# Mutating a nanobody against a DUF4188 protein

The surface this nanobody covers on its target, a DUF4188 domain-containing protein from the Patescibacteria group, has three parts: a loop near the N-terminus, a largely hydrophobic patch of strands, and a helical stretch carrying aromatic and charged side chains.

Target sequence: MHLRQDRLGQLYSIDRGGRYAIFRETVRNKKTADKPVVLVVGFRLKVLRSSPFFHWLFERLCILTTPFWSGFRGFMIKLWMVNTKTKDYLGIYKWSGKENARIYVENLSKVLHLVSTYGSVWYEIVTSTEFEKYLTRRKQ

Starting nanobody: QVQLVESGGGLVQPGRSLRLSCAASGYDLGVVPSAWYRQAPGKQRELVASIDRYGNTNYADSVKGRFTISRDNGKNTVYLQMNSLKPEDTAVYYCNVNDGLYWGQGTQVTVSS

Computed backbone of the complex, before any changes:
Amino acid sequence: MHLRQDRLGQLYSIDRGGRYAIFRETVRNKKTADKPVVLVVGFRLKVLRSSPFFHWLFERLCILTTPFWSGFRGFMIKLWMVNTKTKDYLGIYKWSGKENARIYVENLSKVLHLVSTYGSVWYEIVTSTEFEKYLTRRKQ
Amino acid sequence: QVQLVESGGGLVQPGRSLRLSCAASGYDLGVVPSAWYRQAPGKQRELVASIDRYGNTNYADSVKGRFTISRDNGKNTVYLQMNSLKPEDTAVYYCNVNDGLYWGQGTQVTVSS
């Protein structure tokens, strides 16, 4: 696992609306070619979303779980993103295998519902577009 | 394309204040570290102040207590408030984002009687 720095700060608009900036990119060191898919996950933290301290704390806890990302079957890339106005979080992933992505996001969704505003958790698995093309089409 | 535009430099007398601005377009300053560097003639470029994504700041010893870095995310602009200016603060000041990835054009600050 390593951090890619050259895309940080870049702006993307997704189909559901909103403008998101990349604040972290985590990349698996070894690549696989098993039918990659794009996983998109969005959520809004509960009552504390306006506090820089609690956003800092939340992101630190997520970073501490980074070693576990490398253990998840099929993980390749995670773009960690935040909405420029609302501070809602977005993850855009490259995942090897649709089933692997589905298993991950179903488990992640359970955790996100505990910390997120009611009704704010959503996800989408995109099989029709390659990861870099998905990004390029949405780059601001 | 990412653009960083610095402004606010000039000629001032010792003891006066200036505020430098660095406005970004095509890029969100709120998610990466920003910094001000300066370079005096014949010297190497040196870090003056930095601010991370969360607002934590760091300063060179030579400017602590006199300079303040800040960021306005609504205007996508980072500032350097320079108080109690001294002749040794004379330099070209550069805005930098994402740990050296992007640099502004530089703005001249001259502190002279």
């Amino acid at each position: 696992m390593h951090l890619r720095q050259d895309r940080l700060g870049q702006l993307y608009s997704i189909d559901r609306g909103g403008r998101y900036a990349i604040f972290r990119e985590t990349v698996r060191n070894k690549k696989t070619a098993d039918k990659p898919v794009v996983l998109v996950v969005g959520f809004r933290l509960k009552v504390l979303r306006s506090s820089p301290f609690f956003h800092w704390l939340f992101e630190r806890l997520c970073i501490l779980t980074t070693p576990f990302w490398s253990g998840f079957r099929g993980f390749m890339i995670k773009l960690w993103m935040v909405n420029t106005k609302t501070k809602d979080y977005l993850g855009i992933y490259k995942w090897s295998g649709k089933e692997n992505a589905r298993i991950y996001v179903e488990n992640l969704s359970k955790v996100l519902h505990l910390v997120s505003t009611y009704g704010s958790v959503w996800y989408e698995i995109v099989t029709s577009t390659e990861f870099e093309k998905y990004l390029t089409r949405r780059k601001q | 394309q990412v653009q960083l535009v610095e402004s606010g430099g000039g000629l001032v007398q010792p003891g006066r204040s200036l505020r430098l601005s660095c406005a970004a377009s095509g890029y969100d300053l709120g998610v990466v570290p920003s910094a001000w560097y300066r370079q005096a003639p014949g010297k190497q470029r040196e870090l003056v102040a930095s601010i991370d994504r969360y607002g934590n700041t760091n300063y060179a010893d030579s400017v602590k207590g006199r300079f303040t870095i800040s960021r306005d995310n609504g205007k996508n602009t980072v500032y350097l408030q320079m108080n109690s200016l001294k002749p040794e603060d004379t330099a070209v000041y550069y805005c930098n984002v994402n740990d050296g990835l992007y640099w502004g054009q530089g703005t001249q600050v001259t502190v002279s009687s």

Numbering runs sequentially along each chain and follows no antibody scheme. At the start, the binder's CDR1 lies across target L8, G9, L11, A21, F23 and T84. CDR2 reaches target F23 and the helical W56 and E59, while CDR3 meets the target loop at Q5 and D6.

All structures and outcomes here are computed predictions, not measurements. Each variant mutates the reference, meaning the best binder so far, and is compared with it.

## R53Q and Y54F

What happens when two CDR2 neighbors become glutamine and phenylalanine? The modelled interface deteriorates. In the reference, binder R53 rests against target F23 and forms a salt bridge with E59, while binder Y54 lies against target W56 and hydrogen-bonds to the same glutamate. The pair removes both the charge and the hydroxyl serving E59. The variant cannot be placed reliably, and neither mutation can be blamed alone.

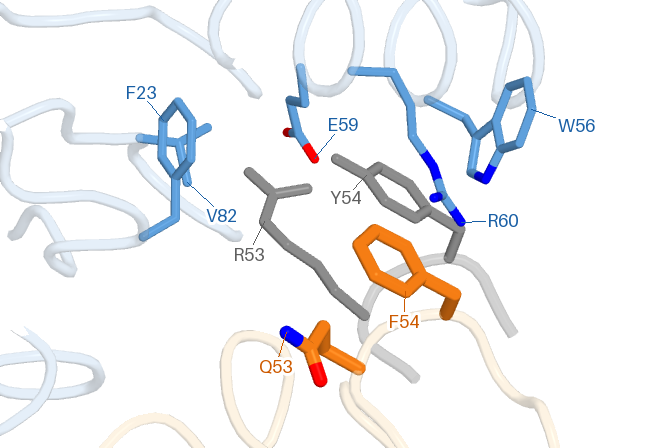
R53Q and Y54F near target F23, W56 and E59, with old side chains gray, new ones orange and target residues blue. Throughout, dashed lines are the polar contacts of just the one model drawn; a bond that most other predictions lack is treated as absent in the text.

## Y54Q

Can glutamine stand in for the CDR2 tyrosine? Y54Q is predicted to be deleterious. Glutamine can donate a hydrogen bond, but has no aromatic ring to lay against target W56. With no dependable pose to inspect, we can only infer that polarity alone is insufficient.

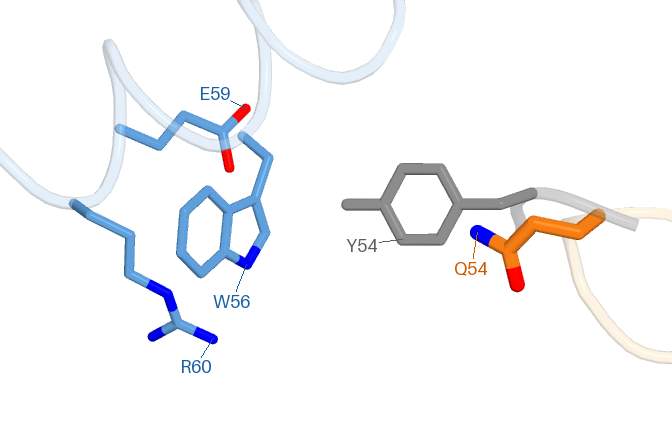
Y54Q beside target W56, E59 and R60.

## Y27L

How does leucine fare in place of the CDR1 tyrosine? The modelled interface improves, and Y27L joins the reference. The tyrosine touched target L8 and G9 and hydrogen-bonded to the L8 backbone. Leucine keeps only the G9 contact, and binder L101 also loses its packing against target D6. A smaller side chain may settle more easily against this loop, but the contacts themselves do not explain the gain.

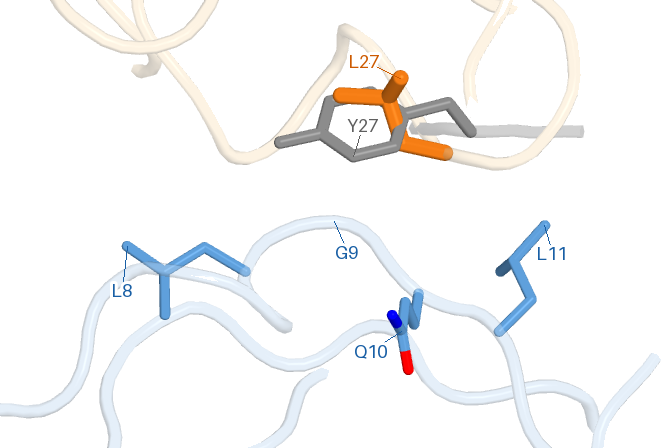
Y27L beside target L8, G9, Q10 and L11.

## Y54M

Does methionine suit position 54? Y54M is predicted to be deleterious. It preserves the tyrosine's packing against target W56 but gives up the hydrogen bond to E59, which suggests that hydrophobic contact does only part of the job. Other contacts shift too: binder L101 regains target D6, while binder D28 loses its contact with target L11 and a hydrogen bond to T84.

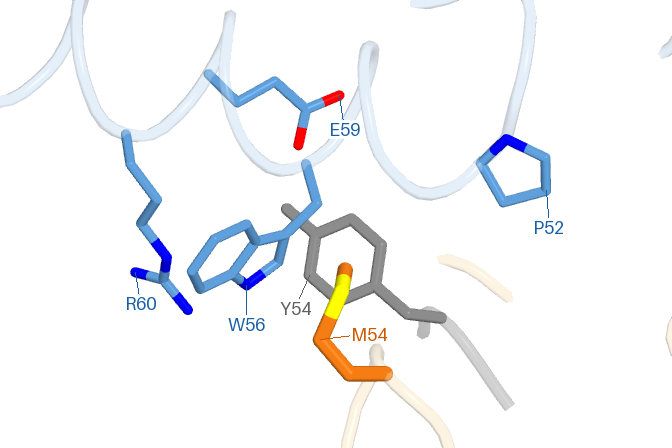
Y54M among target P52, W56, E59 and R60.

## Y54I

What about isoleucine at the same position? With Y54I, the modelled interface deteriorates. No trustworthy pose emerges, but this short, branched side chain has neither the ring that met target W56 nor the hydroxyl that reached E59, a plausible reason for the result.

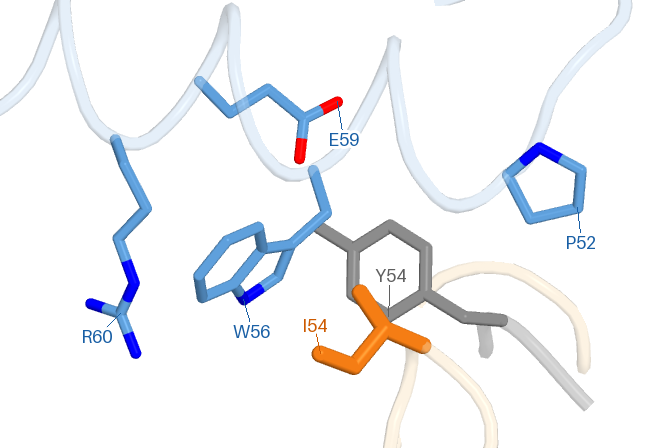
Y54I with target P52, W56, E59 and R60.

## V31A and N98I

What follows from pairing alanine in CDR1 with isoleucine in CDR3? Together they are predicted to be beneficial, and both are carried forward. Binder V31 sat against target A21 and F23, which the smaller alanine only grazes. At binder position 98, a hydrogen bond to the target Q5 backbone gives way to hydrophobic contact with L8. Binder D28 also gains packing against target T84. Covering a leucine with isoleucine makes chemical sense, though the credit belongs to the pair.

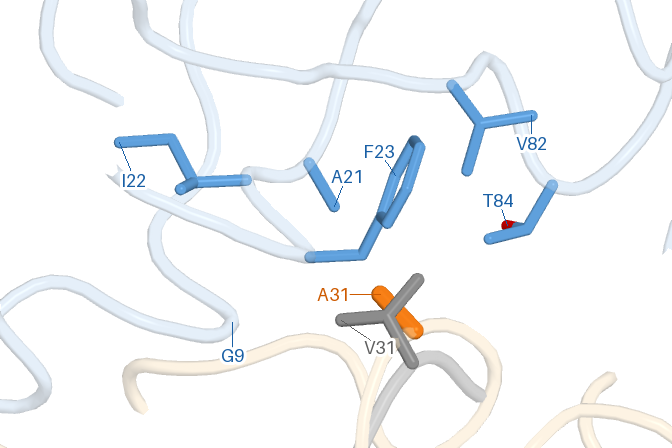
V31A near target A21, I22, F23 and T84.

## L27M and V32F

How does CDR1 respond to methionine at 27 and phenylalanine at 32? The modelled interface deteriorates sharply. In the reference, binder L27 meets target G9 and binder V32 meets target L8, whereas the variant's placement is uncertain. A phenyl ring may be too bulky for the valine's space, although this pair cannot separate that effect from the methionine's.

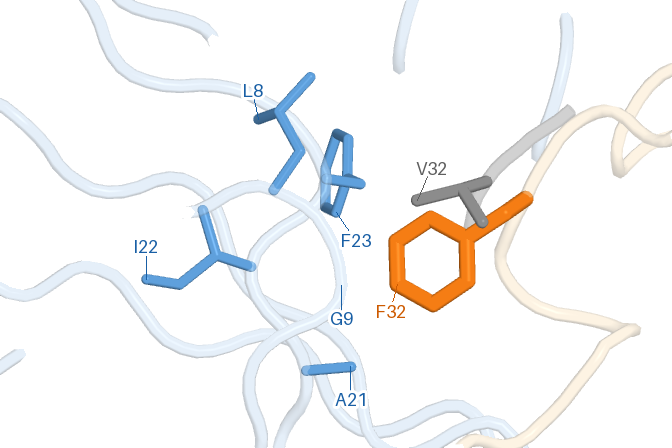
V32F near target L8, G9, A21, I22 and F23.

## Y54R and I98L

What do arginine at 54 and leucine at 98 do together? The combination is predicted to be strongly deleterious. Binder Y54 had packed against target W56 and E59 while hydrogen-bonding to the latter, and binder I98 had covered target L8. Arginine could in principle pair with the glutamate, and leucine remains hydrophobic, but no reliable pose shows either interaction or reveals which mutation costs more.

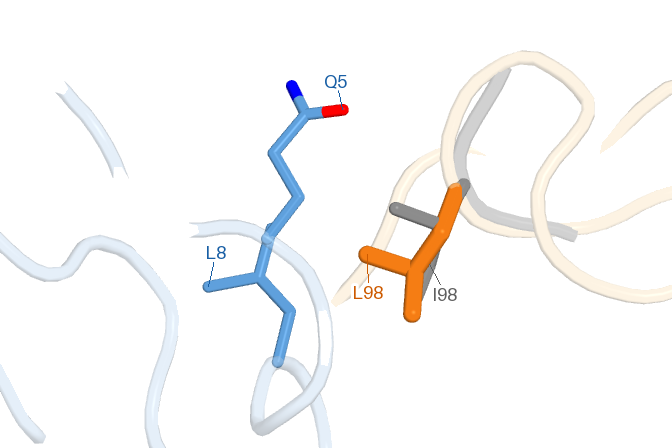
I98L beside target Q5 and L8, with the variant laid onto the reference pose.

## Y102S

Does replacing the CDR3 tyrosine with serine matter? Y102S is predicted to be neutral, so the reference keeps its tyrosine. The ring only brushes target D6, and serine makes no consistent contact, so there appears to be little to lose here.

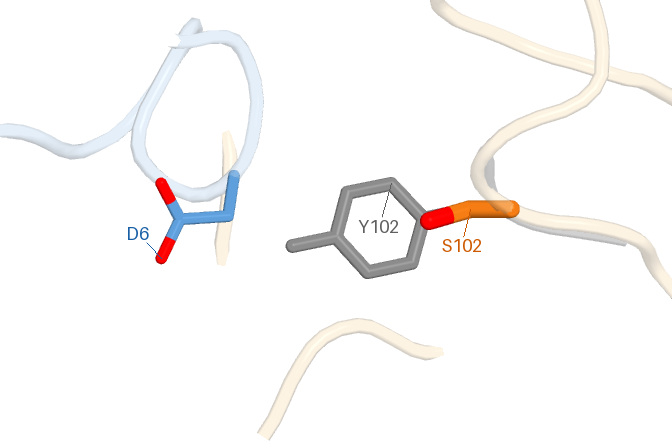
Y102S near target D6.

## R53F

Can phenylalanine take over from the CDR2 arginine? R53F makes the modelled interface deteriorate severely. An aromatic ring might seem a natural partner for target F23, but arginine already packs there and also supplies a salt bridge to target E59. Losing that charge is a likely cause, though the variant has no convincing pose to confirm it.

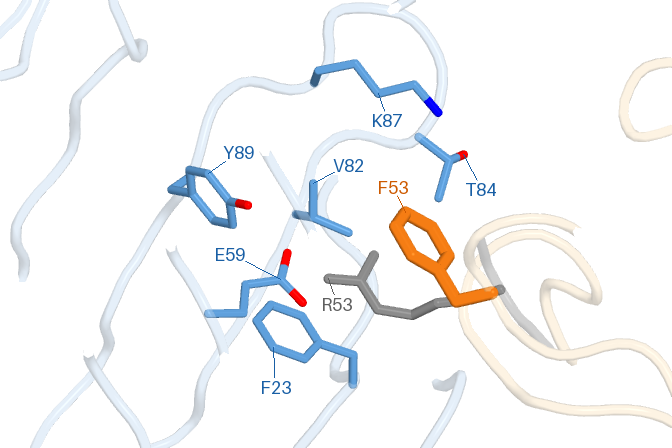
R53F, overlaid on the reference pose, near target F23, E59, V82 and Y89.

## G26H

What if the glycine at 26 becomes histidine? The modelled interface is essentially unchanged, and G26H is not kept. Glycine makes only glancing contact with target Q10, and histidine finds no steady partner, suggesting that this position lies at the margin of the site.

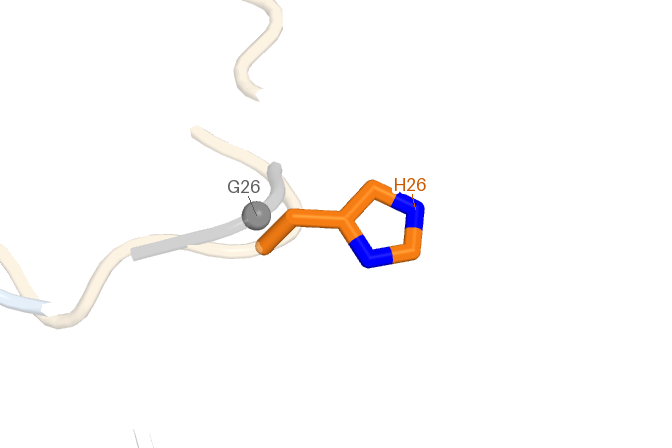
G26H, with no target residue close enough to be drawn.

## R53H

Is histidine a substitute for arginine at 53? R53H is predicted to be highly deleterious. Histidine is shorter and mostly uncharged at neutral pH, so it probably cannot both lie along target F23 and form arginine's salt bridge with E59. Its own contacts remain unresolved.

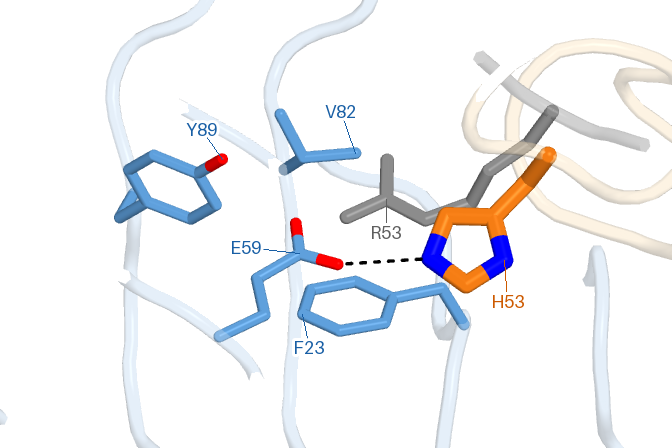
R53H with target F23, E59, V82 and Y89.

## G30A and Y54R

How does arginine at 54 fare alongside alanine at 30? The modelled interface deteriorates greatly, leaving no reliable placement. Binder G30 only skimmed target T84, whereas binder Y54 engaged target W56 and E59. Both variants containing Y54R fare badly, which casts suspicion on the arginine, but neither isolates it, and replacing a glycine could also strain CDR1.

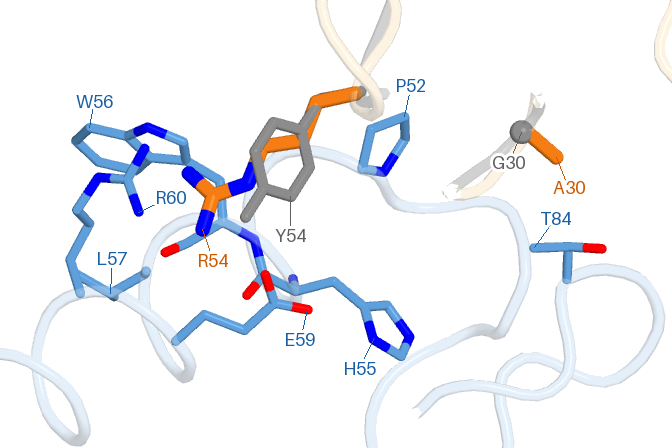
G30A and Y54R, laid onto the reference pose, with target residues including W56, E59 and T84.

## D28Y

What does tyrosine do in place of the CDR1 aspartate? D28Y is predicted to be beneficial and enters the reference. The backbone-to-backbone hydrogen bond with target G9 survives, as does packing against target L11, A21 and T84. The hydrogen bond to T84 disappears, while binder A31 gains contact with target F23. A broad, uncharged ring probably suits this mostly hydrophobic patch better than a carboxylate, which is costly to remove from water.

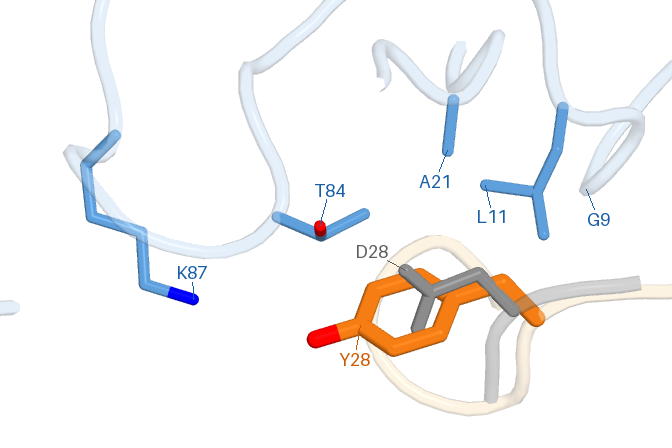
D28Y among target G9, L11, A21, T84 and K87.

## V32F

What does phenylalanine at 32 do by itself? The modelled interface deteriorates sharply. Valine fitted against target L8, while the variant cannot be positioned with confidence. V32F is therefore enough to cause a large loss without L27M, most plausibly because the ring crowds a space suited to a small side chain.

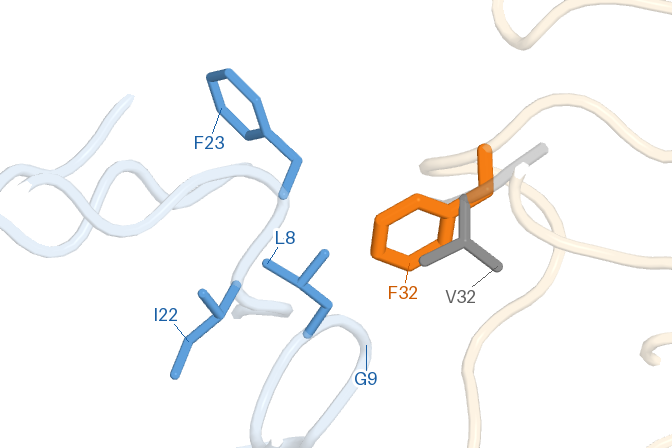
V32F beside target L8, G9, I22 and F23.

## L27V

Does shortening leucine 27 to valine make a difference? The change is predicted to be neutral, and leucine stays. Both side chains rest against target G9, so either compact aliphatic residue seems able to supply this contact.

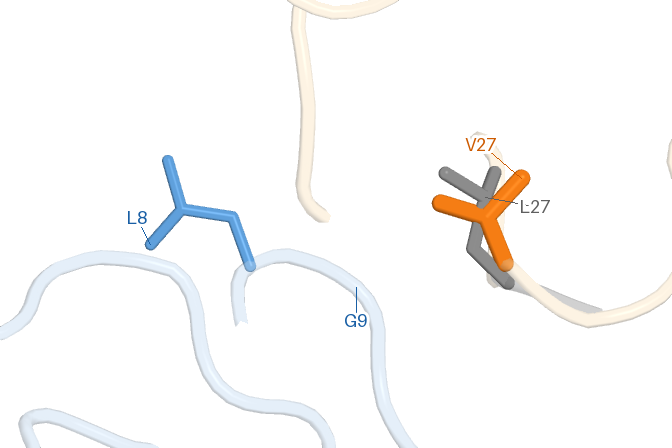
L27V next to target L8 and G9.

## R53L and L101Y

What comes of leucine at 53 combined with tyrosine at 101? The pair is predicted to be deleterious and is not adopted. Binder L53 still touches target F23 but cannot form the salt bridge to E59. Binder Y101 keeps the leucine's contact with target Q5 and adds D6, and binder Y54 picks up target P52 and H55. The added packing may fail to repay the lost charge pair, though the two mutations' effects are not separated.

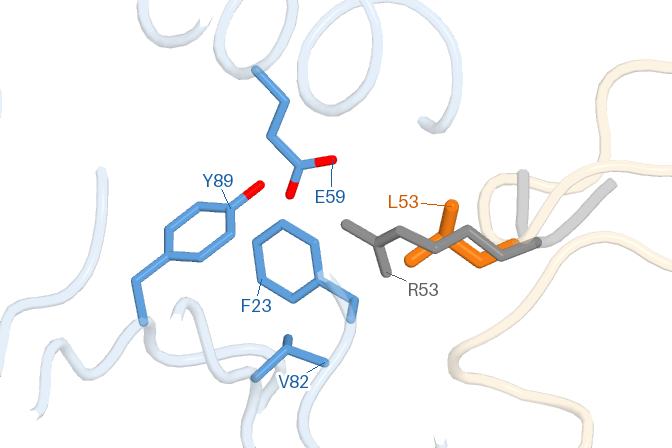
R53L near target F23, E59, V82 and Y89.

## The design with Y27L, D28Y, V31A and N98I

The best design overall carries these four mutations, and its modelled interface is both confidently predicted and greatly improved over the start.

Final sequence: QVQLVESGGGLVQPGRSLRLSCAASGLYLGAVPSAWYRQAPGKQRELVASIDRYGNTNYADSVKGRFTISRDNGKNTVYLQMNSLKPEDTAVYYCNVIDGLYWGQGTQVTVSS

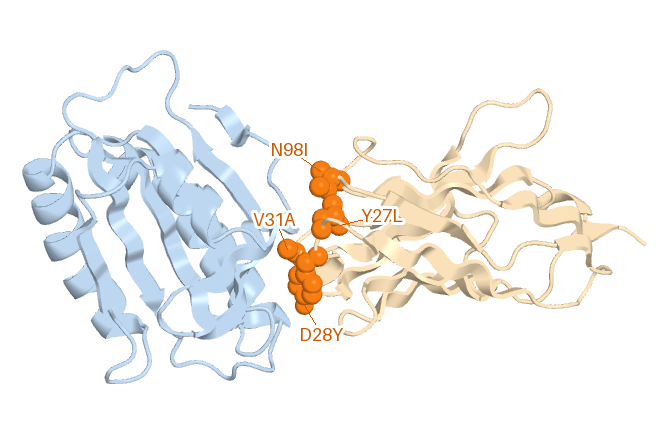
The whole final complex, with the target pale blue, the binder pale orange and side chains that differ from the start as orange spheres.

## What this target wants from a binder

In CDR2, the predictions favor side chains that combine packing with a polar bond to target E59: arginine at 53, lying against target F23, and tyrosine at 54, lying against target W56. Every variant that replaces either one fares worse.

Along the target's loop and strands, they favor hydrophobic side chains of suitable size. That means leucine or valine at binder position 27 against target G9, and valine at 32 against target L8. Tyrosine at 28 covers target L11, A21 and T84 while its backbone bonds to G9. Alanine at 31, by target F23, and isoleucine at 98, by target L8, are favored as a pair.

Binder positions 26 and 102 seem to contribute little, judging from one substitution each. The predictions argue against putting a bulky ring at 32, removing the positive charge at 53, or trading the tyrosine at 54 for a side chain that lacks its combination of ring and hydroxyl.